# Designing a minibinder against ADP-ribose pyrophosphatase

Charged and oily side chains lie close together at this site on an ADP-ribose pyrophosphatase from Bacilli. A binder has to cover the oily ones without stranding polar groups that water would otherwise satisfy. Every structure and outcome here was predicted by computation, and none comes from an assay.

Target sequence: MANYIREIRSKVGHMPIFLNAVAGAVVNEQGQLLLQKRTDAGNWSLPGGMMEYGETFVETLQREMKEDAGLLVEPVKALHTFDQGFTTYPNGDQAQIICRFYLVKPVGGSLAEADPKETLALQYFDFDQLPPLFNQQSRDMISFVQAYLQAH

Starting minibinder, 93 residues: PVQFSAEDQAEFGDIIERLYELAEGVFEDRAYTLQFQIDNSDPTPSEQARFYYNAAMIEIADLSEEEAAEQRPVADELKALVEKLKAKEAAAQ

Backbone model:
């Protein structure tokens, strides 16, 4: 559903609402993490985005990983759910964003297939050589991935 | 650190609110995602305005040529607001 946010806002105004999002970590055989350089902000981040009405989290994950990274993926593990994404928008709208963070495994596609409207660049990075991440939630995601990999 | 007068801070806020309202009419999901990403990043007013401008232009690029032409006044106003913010930041030092 392309216009869910517009529709719910027309009915509830600026009232706080919940929104759902996903992010996906891809780690290659060399132990490097895939990051996306976003077209809009020009920052490096983990690929991901908002759930559309009617999707499951895994469906959202698979759609967003295809759009942002060009990859067909399967979930390996739900690593964490971030539930403190409180956001106030410039027009007064309020949302609490619930983000489910997955470790994923590519099963098809290629980085060349990423949508250039979403992605300027894609690169695998060594964990000790990551570029600056945009916000604290993204840095926390790195910690969860590293903890999982060290334990398994 | 650069200090803005209370009047300048209010004007920056008004311009960003206007920019968001214009951009929201073109891209609602992207506006919500973008604002979430810039939370806790502490962007300057012109950086924030640039983020919204870029997101709006990406969505306008998805439209047919006819639909994109209908959005030309919005795109022009967004660009003008970004330049206005840049000028006010430069003058406020």
């Amino acid at each position: 559903m392309a216009n869910y946010i517009r529709e719910i806002r027309s009915k509830v105004g600026h009232m706080p609402i919940f929104l759902n999002a996903v992010a996906g970590a891809v780690v290659n055989e060399q132990g490097q993490l895939l990051l996306q350089k976003r077209t809009d902000a020009g920052n490096w981040s983990l690929p991901g985005g908002m759930m559309e009405y009617g999707e499951t989290f895994v469906e959202t994950l698979q759609r967003e990983m295809k759009e942002d990274a060009g990859l067909l993926v399967e979930p390996v593990k739900a690593l964490h759910t971030f539930d403190q994404g409180f956001t106030t928008y410039p027009n007064g709208d309020q949302a609490q964003i619930i983000c489910r963070f997955y470790l994923v495994k590519p099963v098809g596609g290629s980085l060349a297939e990423a949508d250039p409207k979403e992605t300027l660049a894609l690169q695998y990075f060594d964990f000790d050589q990551l570029p600056p991440l945009f916000n604290q939630q993204s840095r926390d995601m790195i910690s969860f991935v590293q903890a999982y990999l060290q334990a398994h | 650190p650069v200090q803005f007068s209370a009047e300048d801070q209010a004007e920056f806020g008004d311009i960003i609110e206007r920019l968001y309202e214009l951009a929201e009419g073109v891209f609602e999901d992207r506006a919500y995602t973008l604002q979430f990403q810039i939370d806790n990043s502490d962007p300057t007013p012109s950086e924030q305005a640039r983020f919204y401008y870029n997101a709006a232009m990406i969505e306008i690029a998805d439209l047919s040529e006819e639909e994109a032409a209908e959005q030309r006044p919005v795109a022009d106003e967004l660009k003008a607001l970004v330049e206005k913010l840049k000028a006010k930041e430069a003058a406020a030092q």

Each round changed the binder and compared it with the baseline, the best design up to that point.

Round 1. L22K replaced Leu22, a loop residue with no assignable contacts because the starting design had no reliable pose. The variant was predicted to interact far more favourably with the target and became the baseline. Lys22 made no lasting contact, so the interface did not explain the gain. A charge in this exposed-looking spot may have helped the binder settle into one arrangement.

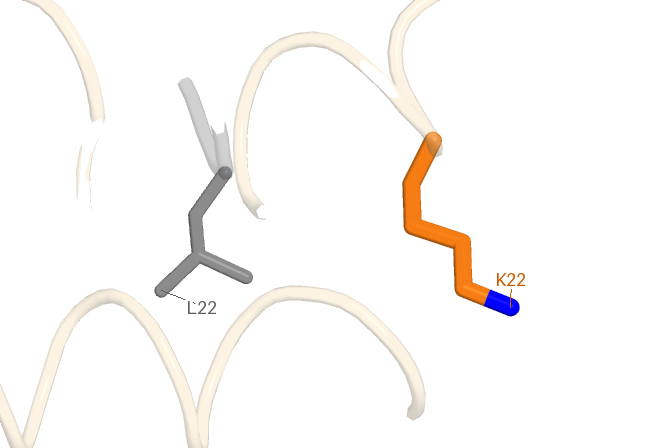
L22K, with the old binder overlaid on the new pose, the old side chain gray and the new one orange; target residues, blue in these close-ups, are too distant to appear. Throughout, dashed lines are the polar contacts of just the one model drawn; the text goes by what most predictions agree on, which may be fewer bonds.

Round 2. Q9F+R30Y altered helices 1 and 2. Gln9 had hydrogen-bonded to the target's Pro90 backbone. Arg30 had formed salt bridges with the target's Asp40 and Glu118 and a hydrogen bond to its Lys117 backbone, despite nearby positive charges. The pair produced a large loss in predicted binding and was dropped. No reliable pose remained. Lost charge pairing was a plausible cause, but the two changes could not be separated.

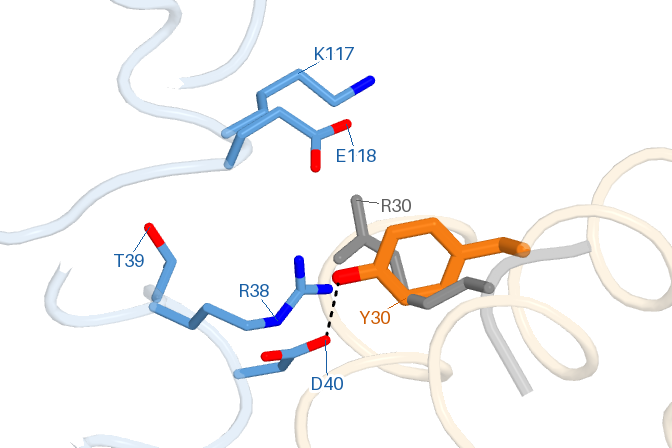
R30Y with target residues Arg38, Thr39, Asp40, Lys117 and Glu118.

Round 3. A23P changed a loop alanine that had grazed the target's Arg6. The binder was expected to bind about equally well, so the baseline stood. Pro23 made no lasting contact. The binder's Glu21 lost a backbone hydrogen bond to Arg6 while its Glu24 came to rest against that arginine, perhaps an even trade.

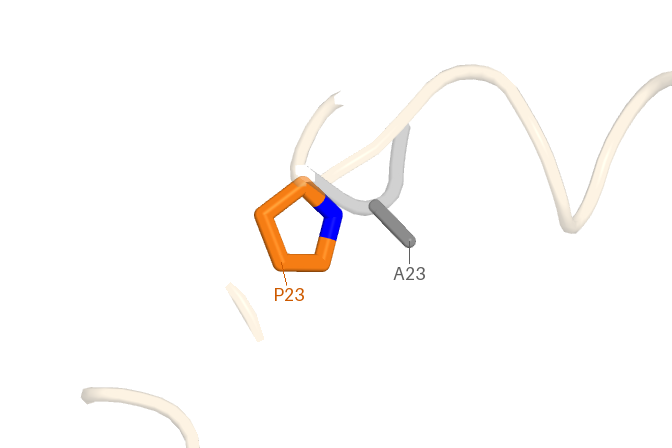
A23P, with no target residue near enough to draw.

Round 4. Q37M replaced a helix 2 glutamine that had lain against the target's Arg38 and hydrogen-bonded to its Asn43 and, through the backbone, its Asn135. Predicted affinity came back essentially flat, and the change was not kept. Met37 gave up the Asn43 bond, held the other contacts and reached the target's Phe134. Nonpolar contact apparently offset the lost polar one.

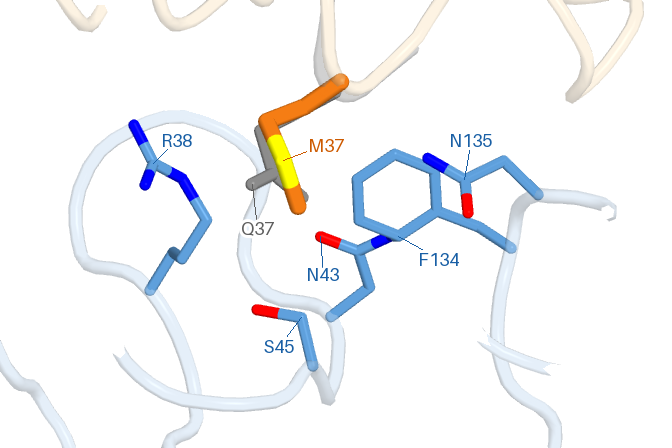
Q37M with target residues Arg38, Asn43, Ser45, Phe134 and Asn135.

Round 5. Q37M+N40G combined that same replacement with one at Asn40, also in helix 2, which had brushed the target's Phe134 and Asn135. Modelled interaction was favoured, and both changes entered the baseline. Met37 lay against the target's Arg38 and Gly48, while Gly40 still only skimmed the surface. Elsewhere, the binder's Phe36 traded the target's Gly85 for Cys99, and its Asp39 met the target's Thr87. Since Q37M alone had been neutral, glycine probably helped, alone or with methionine, by making room for the helix to settle.

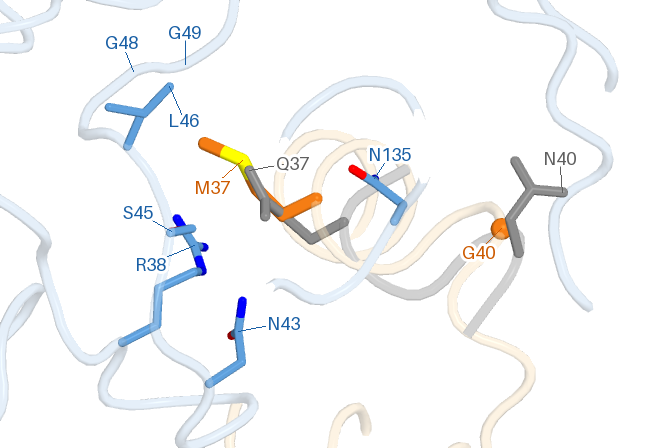
Q37M+N40G with target residues including Arg38, Asn43, Gly48 and Asn135.

Round 6. Y32E+L34I changed two helix 2 residues. Tyr32 had nestled among the target's Ile5, Leu19, Tyr89 and Asp93, hydrogen-bonding to Arg9 and Asp93. Leu34 had rested on the target's Asp40. The pair caused a steep fall in computed binding and was discarded. The model found no dependable pose. Glutamate would seem ill suited to an oily pocket beside an aspartate, though isoleucine may have contributed too.

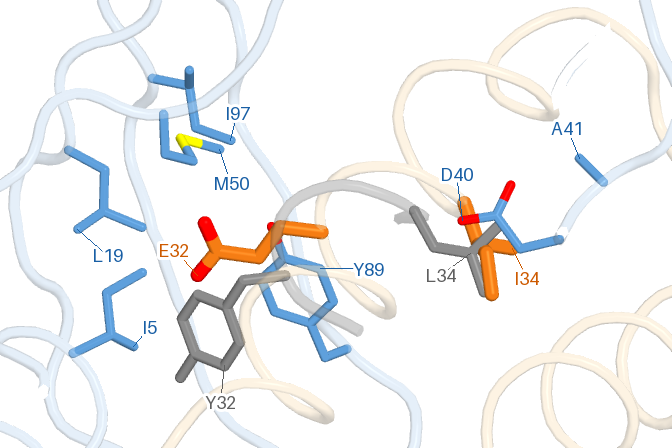
Y32E+L34I with target residues including Ile5, Leu19, Asp40 and Tyr89.

Round 7. G13L added a side chain in helix 1, where Gly13 had just reached the target's Pro90 and Asn91. The binder was predicted to bind worse, and glycine stayed. Leu13 pressed against Asn91, but the binder's Glu17 lost its hydrogen bond and packing there, and its Gln9 lost the bond to Pro90. The extra bulk probably displaced these polar partners.

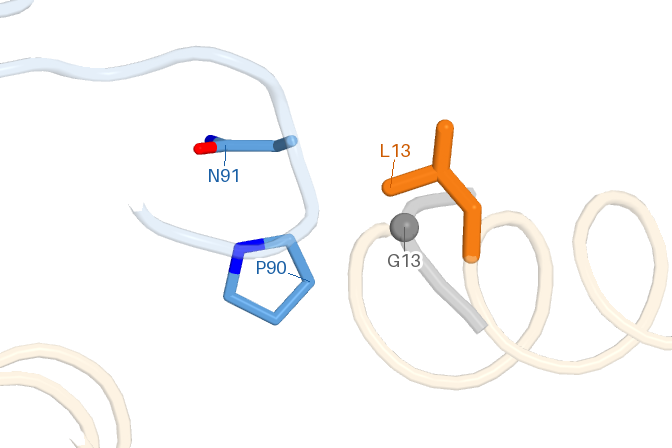
G13L with target residues Pro90 and Asn91.

Round 8. Y32F removed only the hydroxyl from Tyr32, the residue hydrogen-bonded to the target's Arg9 and Asp93. Predicted affinity dropped sharply, leaving the baseline in place. Phe32 still sat against the target's Ile5, Leu19 and Tyr89, with a backbone hydrogen bond to Tyr89, but no longer engaged Arg9 or Asp93. The pocket seemed to need a polar tip as well as a ring.

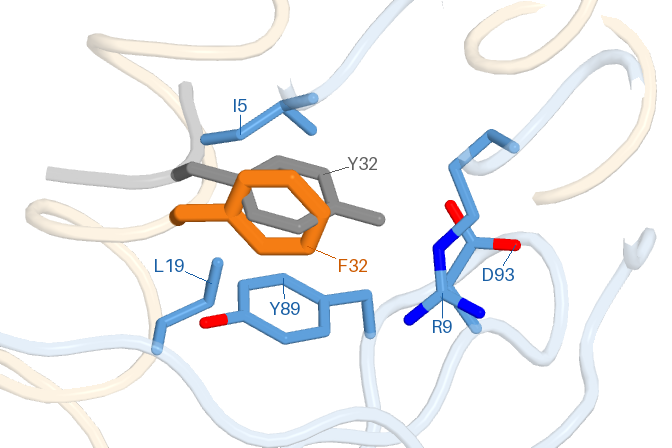
Y32F with target residues Ile5, Arg9, Leu19, Tyr89 and Asp93.

Round 9. Y20F removed the hydroxyl from Tyr20 in helix 1, which had leaned on the target's Asn91 and made a backbone hydrogen bond to its Arg6. Computed interaction was more favourable, and this variant became the baseline. Phe20 kept only the Asn91 contact, and the binder's Phe36 and Asp39 lost some packing, so contacts did not account for the gain. The hydroxyl had shown no target partner, which may have made it dispensable.

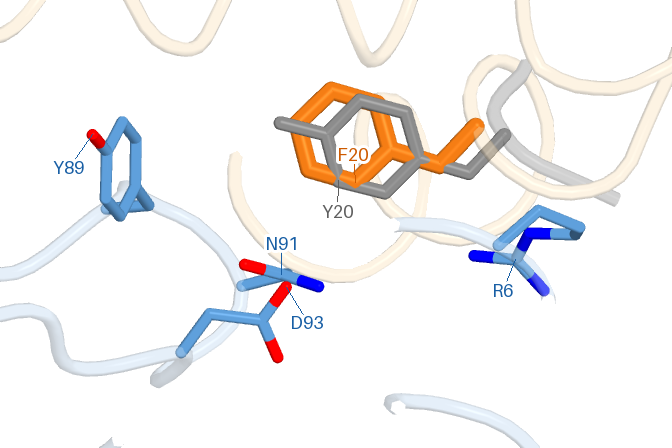
Y20F with target residues Arg6, Tyr89, Asn91 and Asp93.

Round 10. Y32F was tried on the new baseline, where Tyr32 held its earlier contacts plus a backbone hydrogen bond to the target's Tyr89. It produced a large loss in predicted binding and was again set aside. This time the pose shifted, and Phe32 landed against the target's Ala23 and Cys99. The hydroxyl's bonds probably helped fix the ring in its pocket.

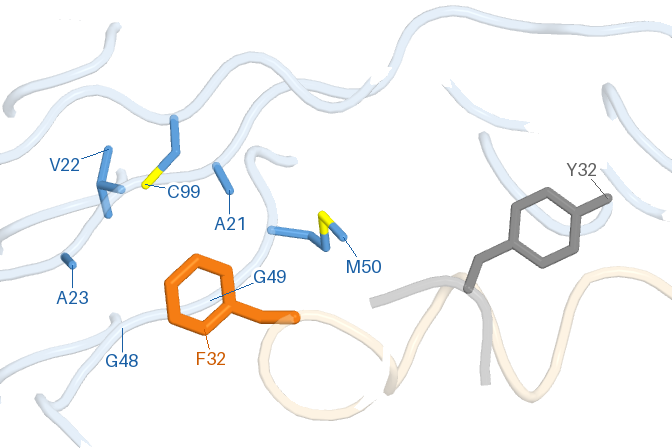
Y32F, with the old binder overlaid on the new pose, near target residues including Ala23, Met50 and Cys99.

Round 11. G40M put a long side chain on helix 2, where Gly40 had skimmed the target's Phe134 and Asn135. The binder was expected to bind far worse, so glycine was retained. Met40 packed against Asn135, with no other contact changes to explain the loss. Crowding seemed likely, and would also fit the earlier gain when glycine replaced asparagine.

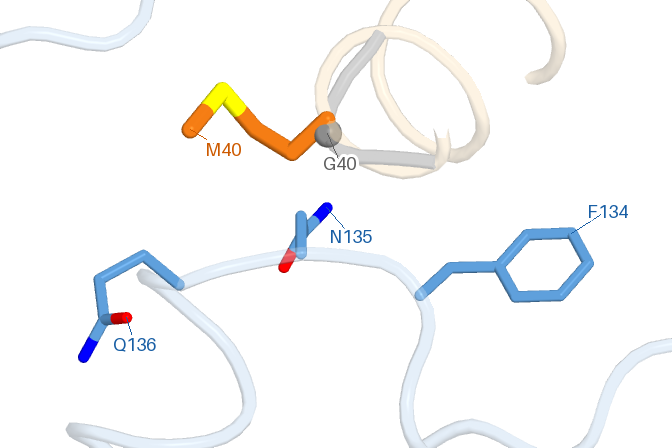
G40M with target residues Phe134, Asn135 and Gln136.

Round 12. F12Y added a hydroxyl to Phe12, a helix 1 residue resting on the target's Pro90. Predicted affinity hardly moved, and the baseline held. Tyr12 rested on the same proline. Either ring could presumably cover it, and the hydroxyl found no target partner.

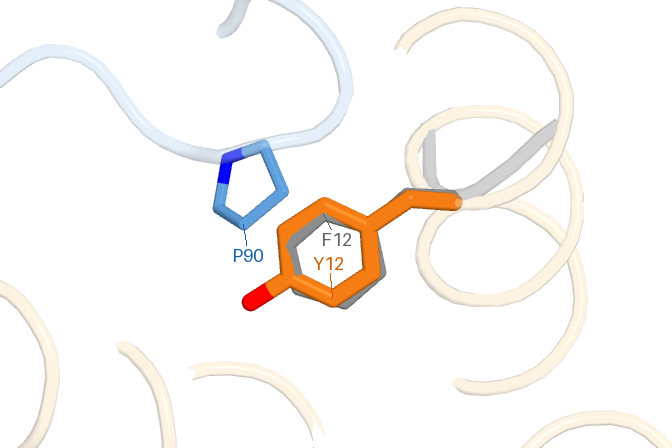
F12Y with target residue Pro90.

Round 13. I38L moved the branch point of Ile38, which had lain against the target's Phe134 from helix 2. Modelled interaction was largely unaffected, and isoleucine stayed. Leu38 kept that contact, and the binder's Asp39 regained its packing on the target's Thr87. The phenylalanine seemed indifferent to these two similar oily shapes.

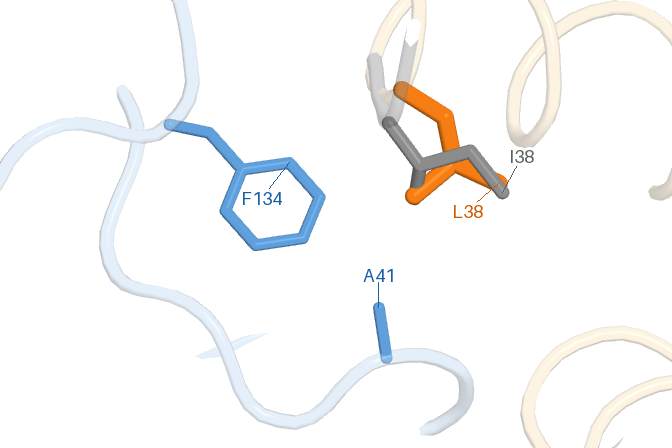
I38L with target residues Ala41 and Phe134.

Round 14. R30A shortened Arg30, the helix 2 partner of the target's Asp40, Glu118 and Lys117 backbone. The change brought a large loss in computed binding and was rejected. Ala30 had no lasting contact, the pose shifted, and the binder's Leu34 left the target's Asp40. The salt bridges had probably anchored the helix, which could also explain round 2.

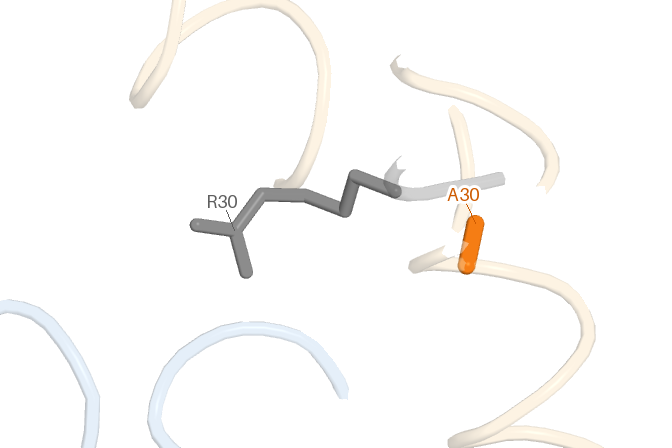
R30A, with the old binder overlaid on the new pose and no target residue near enough to draw.

Round 15. F51D put a charge in helix 3, where Phe51 had covered the target's Ala41 and Phe134. The binder was predicted to bind about as well, and the change was not adopted. Asp51 touched only Ala41. The binder's Gly25 backbone and Asp29 gained hydrogen bonds to the target's Asn3, which may have compensated for the missing ring.

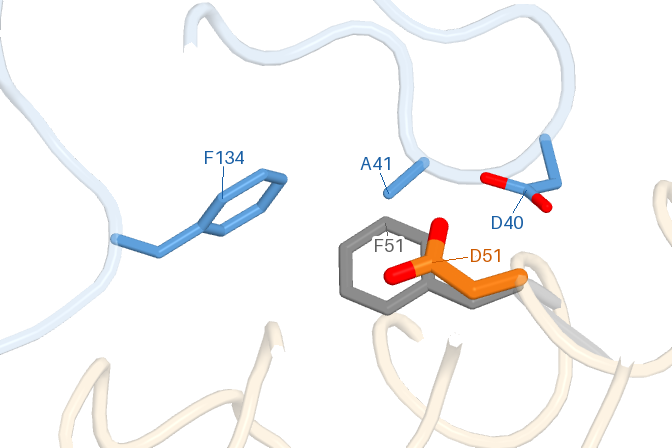
F51D with target residues Asp40, Ala41 and Phe134.

The best design was the round 9 baseline, carrying Y20F+L22K+Q37M+N40G. It had a confidently modelled interface and was predicted to bind far better than the start.

Final sequence: PVQFSAEDQAEFGDIIERLFEKAEGVFEDRAYTLQFMIDGSDPTPSEQARFYYNAAMIEIADLSEEEAAEQRPVADELKALVEKLKAKEAAAQ

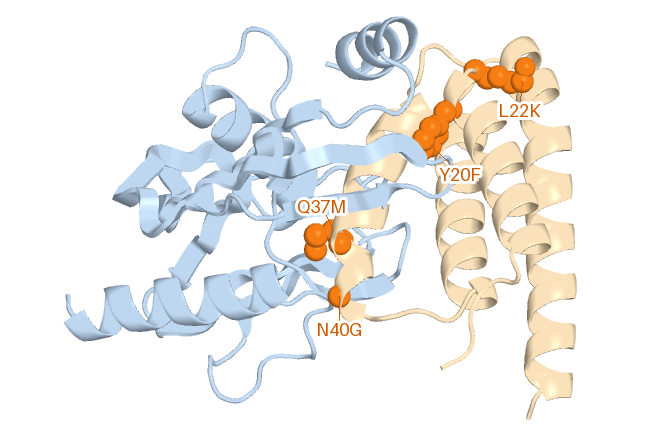
The final complex, with the target pale blue, the binder pale orange and side chains that differ from the start as orange spheres.

The predictions favoured a binder anchored through helix 2. Position 32 needed tyrosine, with its ring among the target's Ile5, Leu19 and Tyr89 and its hydroxyl within reach of Arg9 and Asp93. Position 30 needed arginine's positive charge and length to meet the target's Asp40 and Glu118.

Around those anchors, the models preferred glycine at binder positions 13 and 40, the latter alongside Met37, as well as phenylalanine at 20 and lysine at 22. They accepted either aromatic ring tested at 12, either branched chain at 38, and even aspartate at 51. Helix 3 also paired Glu59 and Asp62 with the target's Lys117, though neither was varied.

The predictions argued against removing the binder's Tyr32 hydroxyl, shortening its Arg30, or adding bulk where it passed close to the target's Asn91 and Asn135.